The target was the pyridoxal phosphate homeostasis protein of a Candidatus Diapherotrites archaeon: MSSNLQNITAQIDASCSKVGRTPNVSILAATKGRSIEQIKEAASLGITLFGENYLQEAEKKITAFPNMEWHFIGHLQSNKAKKAVELFNCIQSVDSAKLASKISDAAEKPFPIFLEVNIGSEESKFGVLPENIPSFYNEVKDLPNLAIRGLMCMAPFIDKEQTRSYFQNMKQLAQQLSLKELSMGMSNDYPIAIEEGATIVRLGTVLFGAR

The starting binder was a 126-residue nanobody, numbered sequentially rather than by an antibody scheme: QVQLVESGGGLVQAGGSLRLSCAASGRTDLLRMMGWFRQAQGKEREFVATIVLSTGAAYYTNSVKGRFTISRDDATNTVYLQMNSLKPEDTAIYYCAAMLIASRTDPDDSRGYAYWGQGTQVTVSS

This is the structural model for those sequences.
């Protein structure tokens, strides 16, 4: 793991240097299908931010590492919102007013969220269509006990050089709404995402290796 | 584990120069940045300068820009702080600090630095 992290960190710092930005990009370790031992190793190397896709799998991991920051990054059904708020520090996959309202109802203090964008406008994918993000933001921004940190996306699964335009669109949407954070970029495309303003990259395979 | 040992502190007159050194030993392959913080008597620890070990990019607090230069020797795991045009307000204990490779904090945020030296005193007389 340490050699993978050395390469990842060097790439993050190089990508930031290339565009003259402060190297303040967070690594979110995507732990779907990973062991407690792998999570412990990542933590020993300085990773403090972890992401999980499924509540059932996540609960044991979160209980084992209660002092880490845990983000829910999978699709969240509205009837699971209360459980997610109890377990996680942040939900990155908010893509409906119904889900936002359920999180608002379950939270006792401002709960951090990201709004998920279907940046490729793909019918089979989750997230709000890019053209609907401004109205969605206005619909949910005043709900009590929500703290909207920024926007999240998963770029279409294509060649990494072709993902740049999607990340540029994400940056423009965040700027339009005065949102500071962008959760975007994964194992295949995180260097490009950073060049276009990613503040969180979500890394699984490039960090942990194949499952 | 990582161990950091500072040297090069001392007494100097205003307008003078000093060079601080910080030698890192142990698991230096775990480090992203090495840098300097300082603490004047009765004040909180403040950021001075840091260097990204993989790229050589350097970051400085505003009050030292143009006077202080941070550098490293890639072969010896040693970081230097060249302090020129010293002022009495630069008087402090200077701590070497190192950030782990996966830390997500800003270069100037002391909370992101996992390893700290014991400090070396710099005194600038007027």
């Amino acid at each position: 793991m340490s050699s993978n992290l050395q390469n990842i960190t060097a790439q993050i710092d190089a990508s930031c240097s290339k565009v003259g930005r402060t190297p303040n990009v967070s690594i979110l370790a995507a732990t779907k299908g990973r062991s407690i031992e792998q999570i412990k190793e990542a933590a020993s190397l300085g990773i403090t931010l972890f992401g999980e896709n499924y509540l059932q799998e996540a609960e044991k991991k979160i209980t084992a590492f209660p002092n880490m920051e845990w983000h829910f990054i999978g699709h969240l059904q509205s009837n699971k919102a209360k459980k997610a708020v109890e377990l996680f520090n942040c939900i990155q996959s908010v893509d409906s007013a119904k889900l936002a309202s359920k999180i608002s109802d379950a939270a006792e203090k401002p709960f951090p969220i990201f709004l998920e964008v279907n940046i490729g406008s793909e019918e089979s994918k989750f997230g709000v269509l890019p053209e609907n993000i401004p109205s969605f933001y206005n619909e949910v921004k005043d709900l009590p006990n929500l703290a909207i940190r920024g926007l999240m996306c998963m770029a279409p699964f294509i060649d990494k050089e072709q993902t740049r335009s999607y990340f540029q669109n994400m940056k423009q949407l965040a700027q339009q709404l005065s949102l500071k954070e962008l959760s975007m970029g994964m194992s295949n495309d995180y260097p490009i995402a950073i060049e276009e303003g990613a503040t969180i990259v979500r890394l699984g395979t490039v960090l942990f290796g194949a499952r | 584990q990582v161990q950091l040992v500072e040297s090069g502190g001392g007494l100097v007159q205003a307008g003078g120069s000093l060079r601080l050194s910080c030698a890192a030993s142990g698991r230096t392959d775990l480090l992203r940045m090495m840098g300097w913080f300082r603490q004047a008597q009765g004040k909180e620890r403040e950021f001075v300068a840091t260097i990204v070990l993989s790229t050589g990019a350097a970051y400085y607090t505003n009050s030292v820009k143009g006077r202080f230069t941070i550098s490293r020797d890639d072969a010896t795991n040693t970081v230097y702080l060249q302090m020129n045009s010293l002022k009495p307000e630069d008087t402090a204990i200077y701590y070497c600090a190192a950030m782990l490779i996966a830390s997500r904090t800003d270069p100037d945020d002391s909370r992101g630095y996992a390893y700290w030296g014991q400090g070396t005193q710099v005194t600038v007389s007027s």

The site included a target helix bearing Leu5, Gln6, Thr9 and Asp13, a loop around Pro23, and the strand that followed. Binder Arg32, in CDR1, formed a salt bridge with target Asp13, against which CDR2 also rested, while CDR3 reached across helix, loop and strand. The structures, and the binding outcomes judged from their interfaces, were all computed rather than measured. Each variant was made from the best design so far, called the baseline.

When R104Q was introduced, the baseline remained the better predicted binder. Binder Arg104 had lain against target Ser26 and hydrogen-bonded to Thr48. The shorter, neutral glutamine may have failed to replace these contacts, but the variant could not be placed reliably.

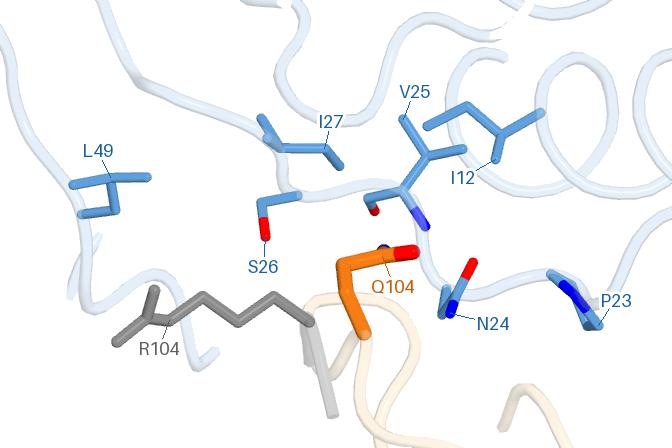
R104Q is shown near target Val25, Ser26 and Ile27, with the old side chain gray, the new one orange and the target residues blue. Here and below, any dashes link polar atoms that lie close in one sampled model; only those that persist from model to model count as bonds in the text.

Binding was evaluated for D29Q with R104Y, a pair predicted to help, and this variant became the baseline. Binder Tyr104 covered target Val25, Ser26 and Ile27, a partly nonpolar stretch that could suit an aromatic ring. Binder Gln29 rested against target Gln6 in place of a backbone hydrogen bond, and binder Ile101 gained packing with target Thr9. Neither edit could be credited alone.

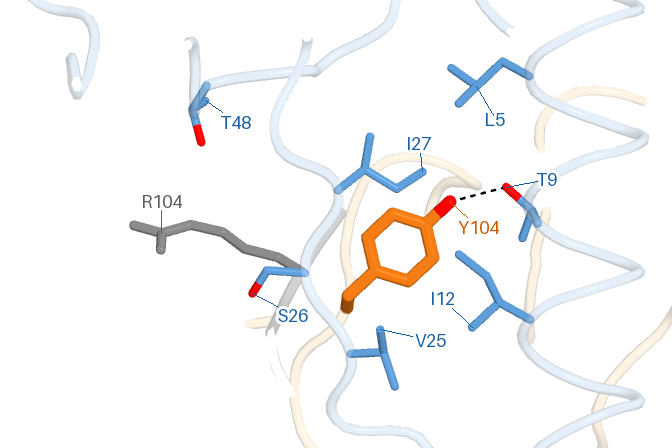
R104Y is shown beside target Val25, Ser26 and Ile27.

With I101S and P107I, the binder was predicted to hold the target less firmly. Binder Ile101 had fitted against target Leu5, Gln6 and Thr9, and binder Pro107 against target Pro23. No dependable pose emerged, although the small serine plausibly left the helix less well covered.

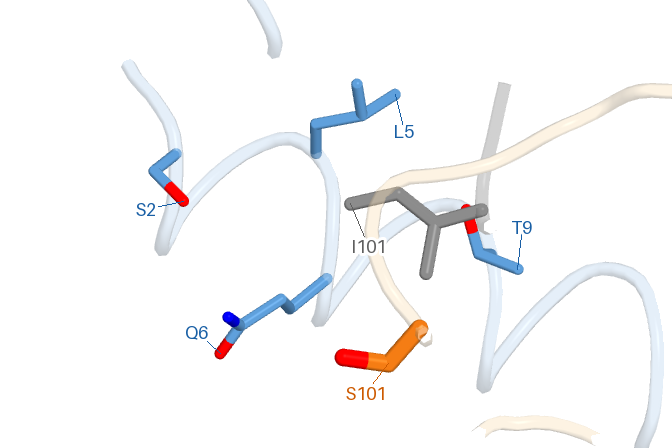
I101S is shown with target Leu5, Gln6 and Thr9.

When Y104E and T105K were introduced, the baseline was by far the better predicted binder. Binder Tyr104 had covered the target strand, whereas Thr105 only grazed target Pro23. A carboxylate beside nonpolar side chains may have been costly, but the paired edits and an uncertain pose left the cause open.

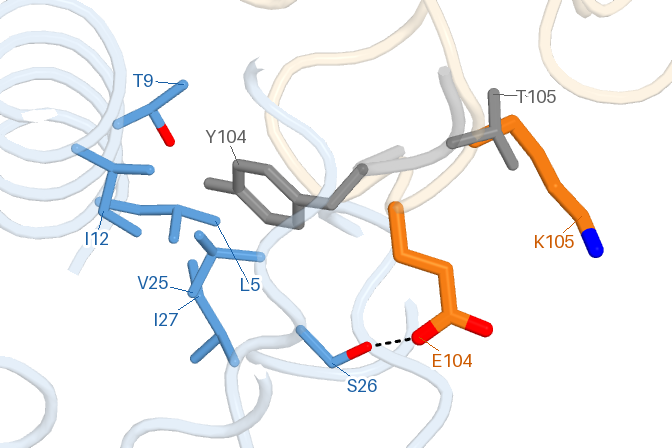
Y104E and T105K are shown with target Val25, Ser26 and Ile27.

Binding was evaluated for I101S alone, which was predicted to hurt greatly and gave no reliable pose. Losing the isoleucine's packing against the target helix was the likely cause. The earlier pairing with P107I had fared less badly, suggesting that binder Ile107 partly compensated.

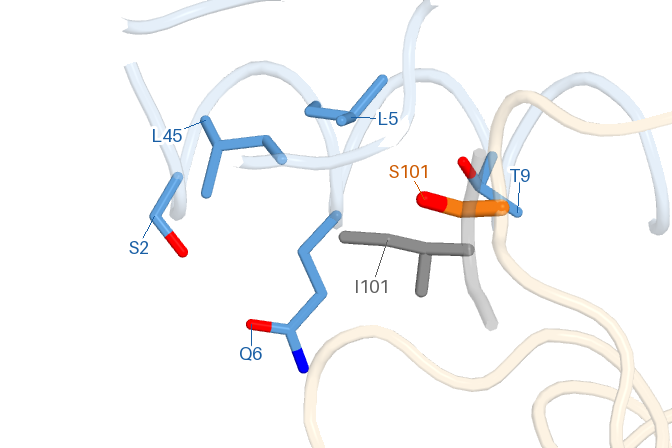
I101S is shown with target Leu5, Gln6, Thr9 and Leu45.

With I101S, A102T and P107I, the binder was predicted to hold the target more firmly, and all three edits were carried forward. Binder Ser101 kept the backbone hydrogen bond to target Thr9. Binder Ala102 had faced target Gly46 and Ile47, but Thr102 instead met Leu5 and Gln6 on the target helix. Binder Ile107 lay along target Thr22 and Pro23 and made a backbone hydrogen bond to Asn24, possibly using the amide hydrogen that proline lacks.

Elsewhere, binder Tyr59 gained a hydrogen bond to the target Arg21 backbone and binder Thr55 reached target Ser17, while the binder's Gln29, Arg32 and Ser54 each lost a contact. Only A102T separated this variant from the I101S and P107I pair, so threonine made the difference in this setting, probably by covering the surface that Ile101 had vacated.

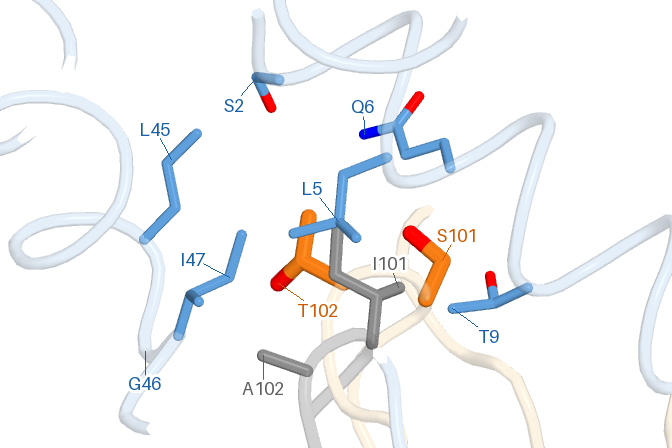
I101S and A102T are shown with target Leu5, Gln6, Thr9, Gly46 and Ile47.

When Q29D was introduced, the baseline was expected to bind much better than the variant. Neither residue at binder position 29 touched the target consistently, so direct contacts did not explain the result. Binder Arg32 lost its packing against target Asp13, hinting at an indirect effect of the added negative charge.

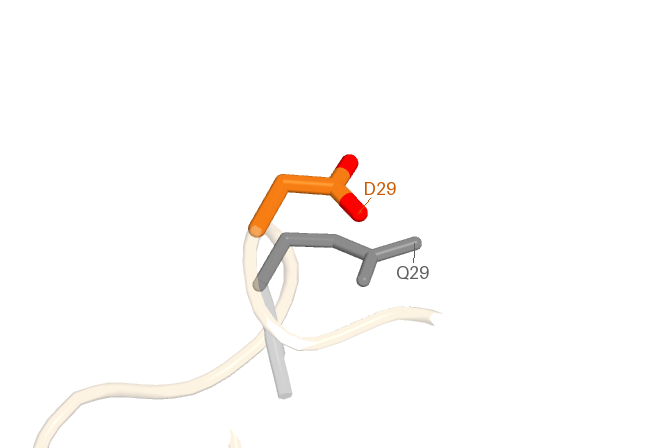
Q29D is shown with no target residue close enough to be drawn.

Binding was evaluated for T55I with Y59Q, which were predicted to hurt severely and left the pose uncertain. Binder Thr55 had touched target Asp13 and Ser17, while binder Tyr59 had spanned the target loop from Arg21 to Pro23. Glutamine probably could not replace both ring and hydroxyl, although isoleucine beside polar residues may also have contributed.

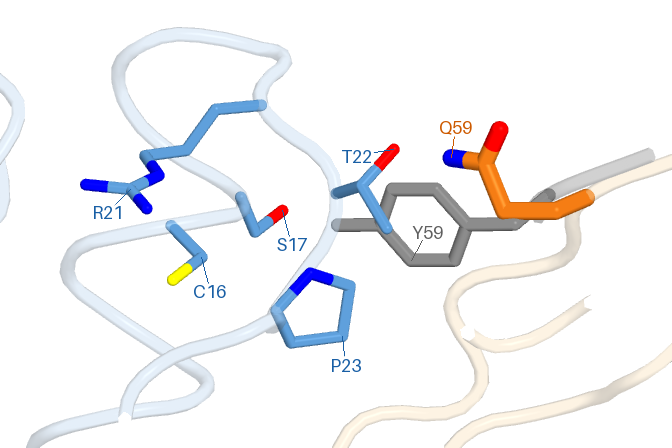
Y59Q is shown beside target Arg21, Thr22 and Pro23.

With R32H and D106P, the binder was predicted to hold the target far less firmly, and it had no trustworthy placement. Histidine, shorter and mostly neutral, was unlikely to preserve the salt bridge to target Asp13. Proline replaced a binder residue that had met target Asn24, and may also have strained CDR3.

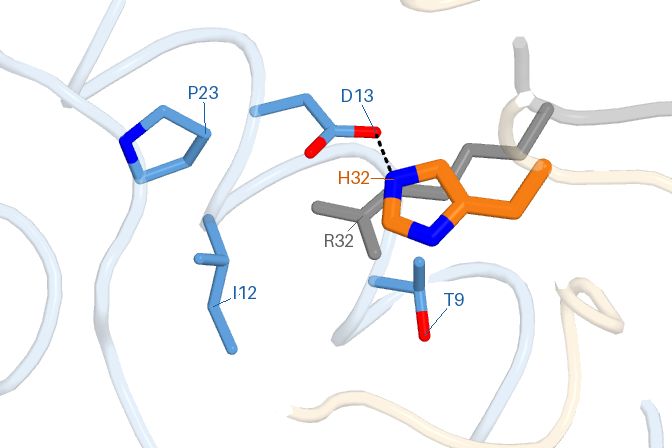
R32H is shown with target Thr9, Ile12, Asp13 and Pro23.

When R32H, T102G and I107P were introduced, the baseline was the stronger predicted binder by a wide margin. The replaced residues had supplied the salt bridge to target Asp13, the packing against Leu5 and Gln6, and the backbone bond to Asn24. Without a reliable pose, the loss could not be divided among them.

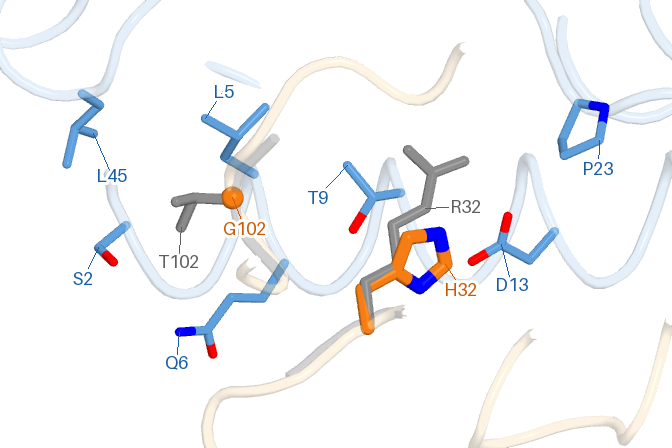
T102G and R32H are shown near target Leu5, Gln6 and Asp13, with the variant laid onto the earlier design's pose.

Binding was evaluated for T102G with Y104R, which were predicted to hurt greatly. Binder Arg104 formed a salt bridge with target Glu69 and a backbone hydrogen bond to Ser26, and binder Gly102 bonded backbone to backbone with target Leu45. However, the binder's Thr102 contacts with the helix disappeared, as did packing by its Arg32 on target Asp13 and its Thr55 on target Ser17. The new polar bonds apparently did not repay the lost helix contacts.

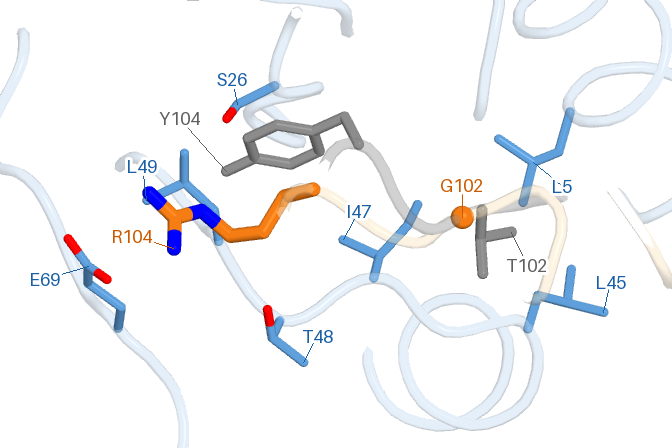
Y104R and T102G are shown near target Ser26, Leu45 and Glu69, with the old binder laid onto the new pose.

With Y104A and D106S, the binder was predicted to hold the target more firmly, and both edits entered the baseline. Binder Ala104 kept contact with target Ile27 but gave up Ser26 and Ile47, and binder Ser106 only brushed target Asn24, where aspartate had packed. These reduced contacts did not explain the gain. Less bulk or less negative charge might have helped, and the ring at position 104 was evidently dispensable here.

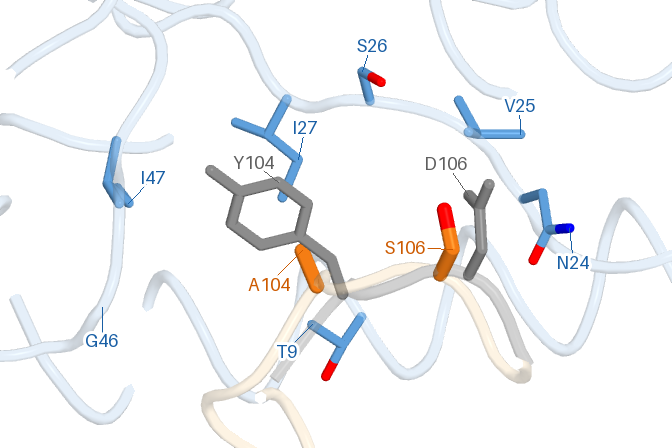
Y104A and D106S are shown with target Asn24, Ser26, Ile27 and Ile47.

When S103A and D108N were introduced, the baseline remained the better predicted binder. Binder position 103 skimmed target Thr9 before and after, while position 108 lost a marginal contact with target Asn24. Such small differences offered little explanation, though either original residue may have supported the shape of CDR3.

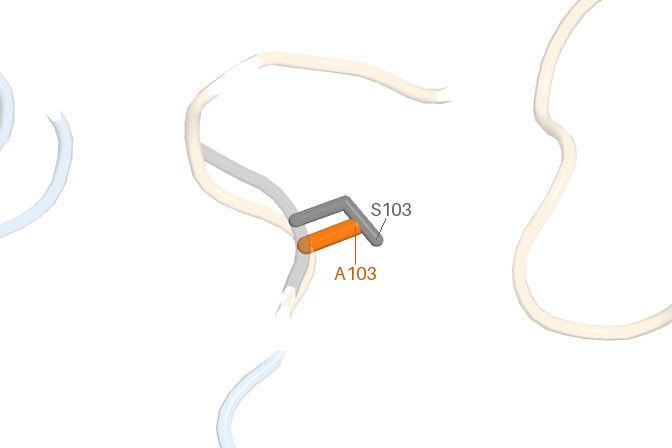
S103A is shown with no target residue near enough to appear.

Binding was evaluated for R32D with Y59F, which were predicted to hurt severely and yielded no dependable pose. The first edit put a negative charge where binder Arg32 had paired with target Asp13, inviting repulsion. The second removed the hydroxyl that had bonded to the target Arg21 backbone. Either or both could have caused the loss.

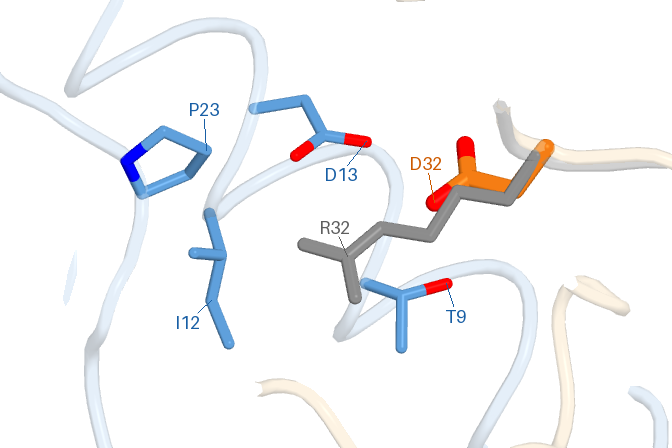
R32D is shown near target Thr9 and Asp13, with the variant laid onto the earlier design's pose.

With S106Y, the binder was predicted to hold the target more firmly, and the edit was kept. Binder Tyr106 settled against target Asn24, which serine had scarcely reached, and binder Thr55 regained contact with target Asp13. The broad ring probably offered the asparagine more surface without restoring a charge.

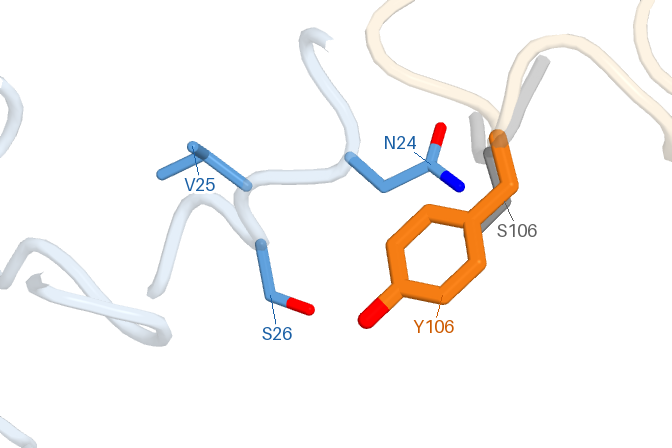
S106Y is shown beside target Asn24, Val25 and Ser26.

This variant was the best overall, with a confidently modelled interface and far better predicted binding than the start. It carried D29Q, I101S, A102T, R104A, D106Y and P107I: QVQLVESGGGLVQAGGSLRLSCAASGRTQLLRMMGWFRQAQGKEREFVATIVLSTGAAYYTNSVKGRFTISRDDATNTVYLQMNSLKPEDTAIYYCAAMLSTSATYIDDSRGYAYWGQGTQVTVSS

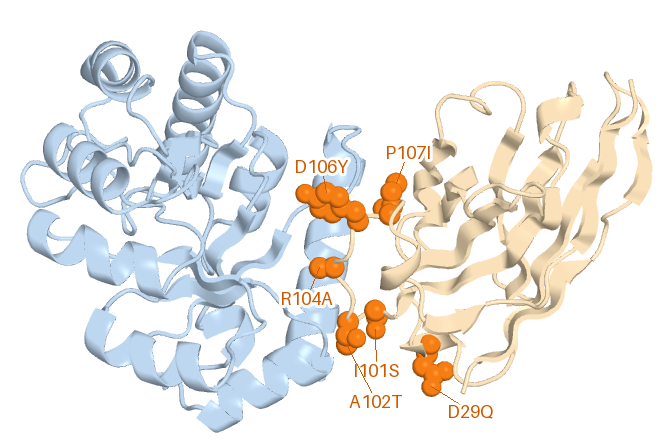
The whole final complex is shown with the target pale blue, the binder pale orange and the side chains that differ from the start as orange spheres.

The predictions favored a binder that gripped both the target helix and the adjoining loop. On the helix, this meant a long, positive Arg32 paired with target Asp13, with binder Val52 and Thr55 packed alongside. It also meant a branched side chain against target Leu5 and Gln6, finally supplied by binder Thr102, while the small, polar Ser101 hydrogen-bonded to target Gln6 and Thr9. On the target loop from Arg21 to Asn24, the favored binder residues were the aromatic Tyr59 and Tyr106 and the nonpolar Ile107, which together combined packing with hydrogen bonds. A small alanine at binder position 104 sufficed against target Ile27.

The predictions disfavored aspartate at binder position 29, and shrinking Ile101 without a neighbor to cover the helix. Variants that replaced the binder's Arg32 or Tyr59, reduced Thr102 to glycine or introduced a charge at position 104 also fared poorly, although those edits were tested only in combinations.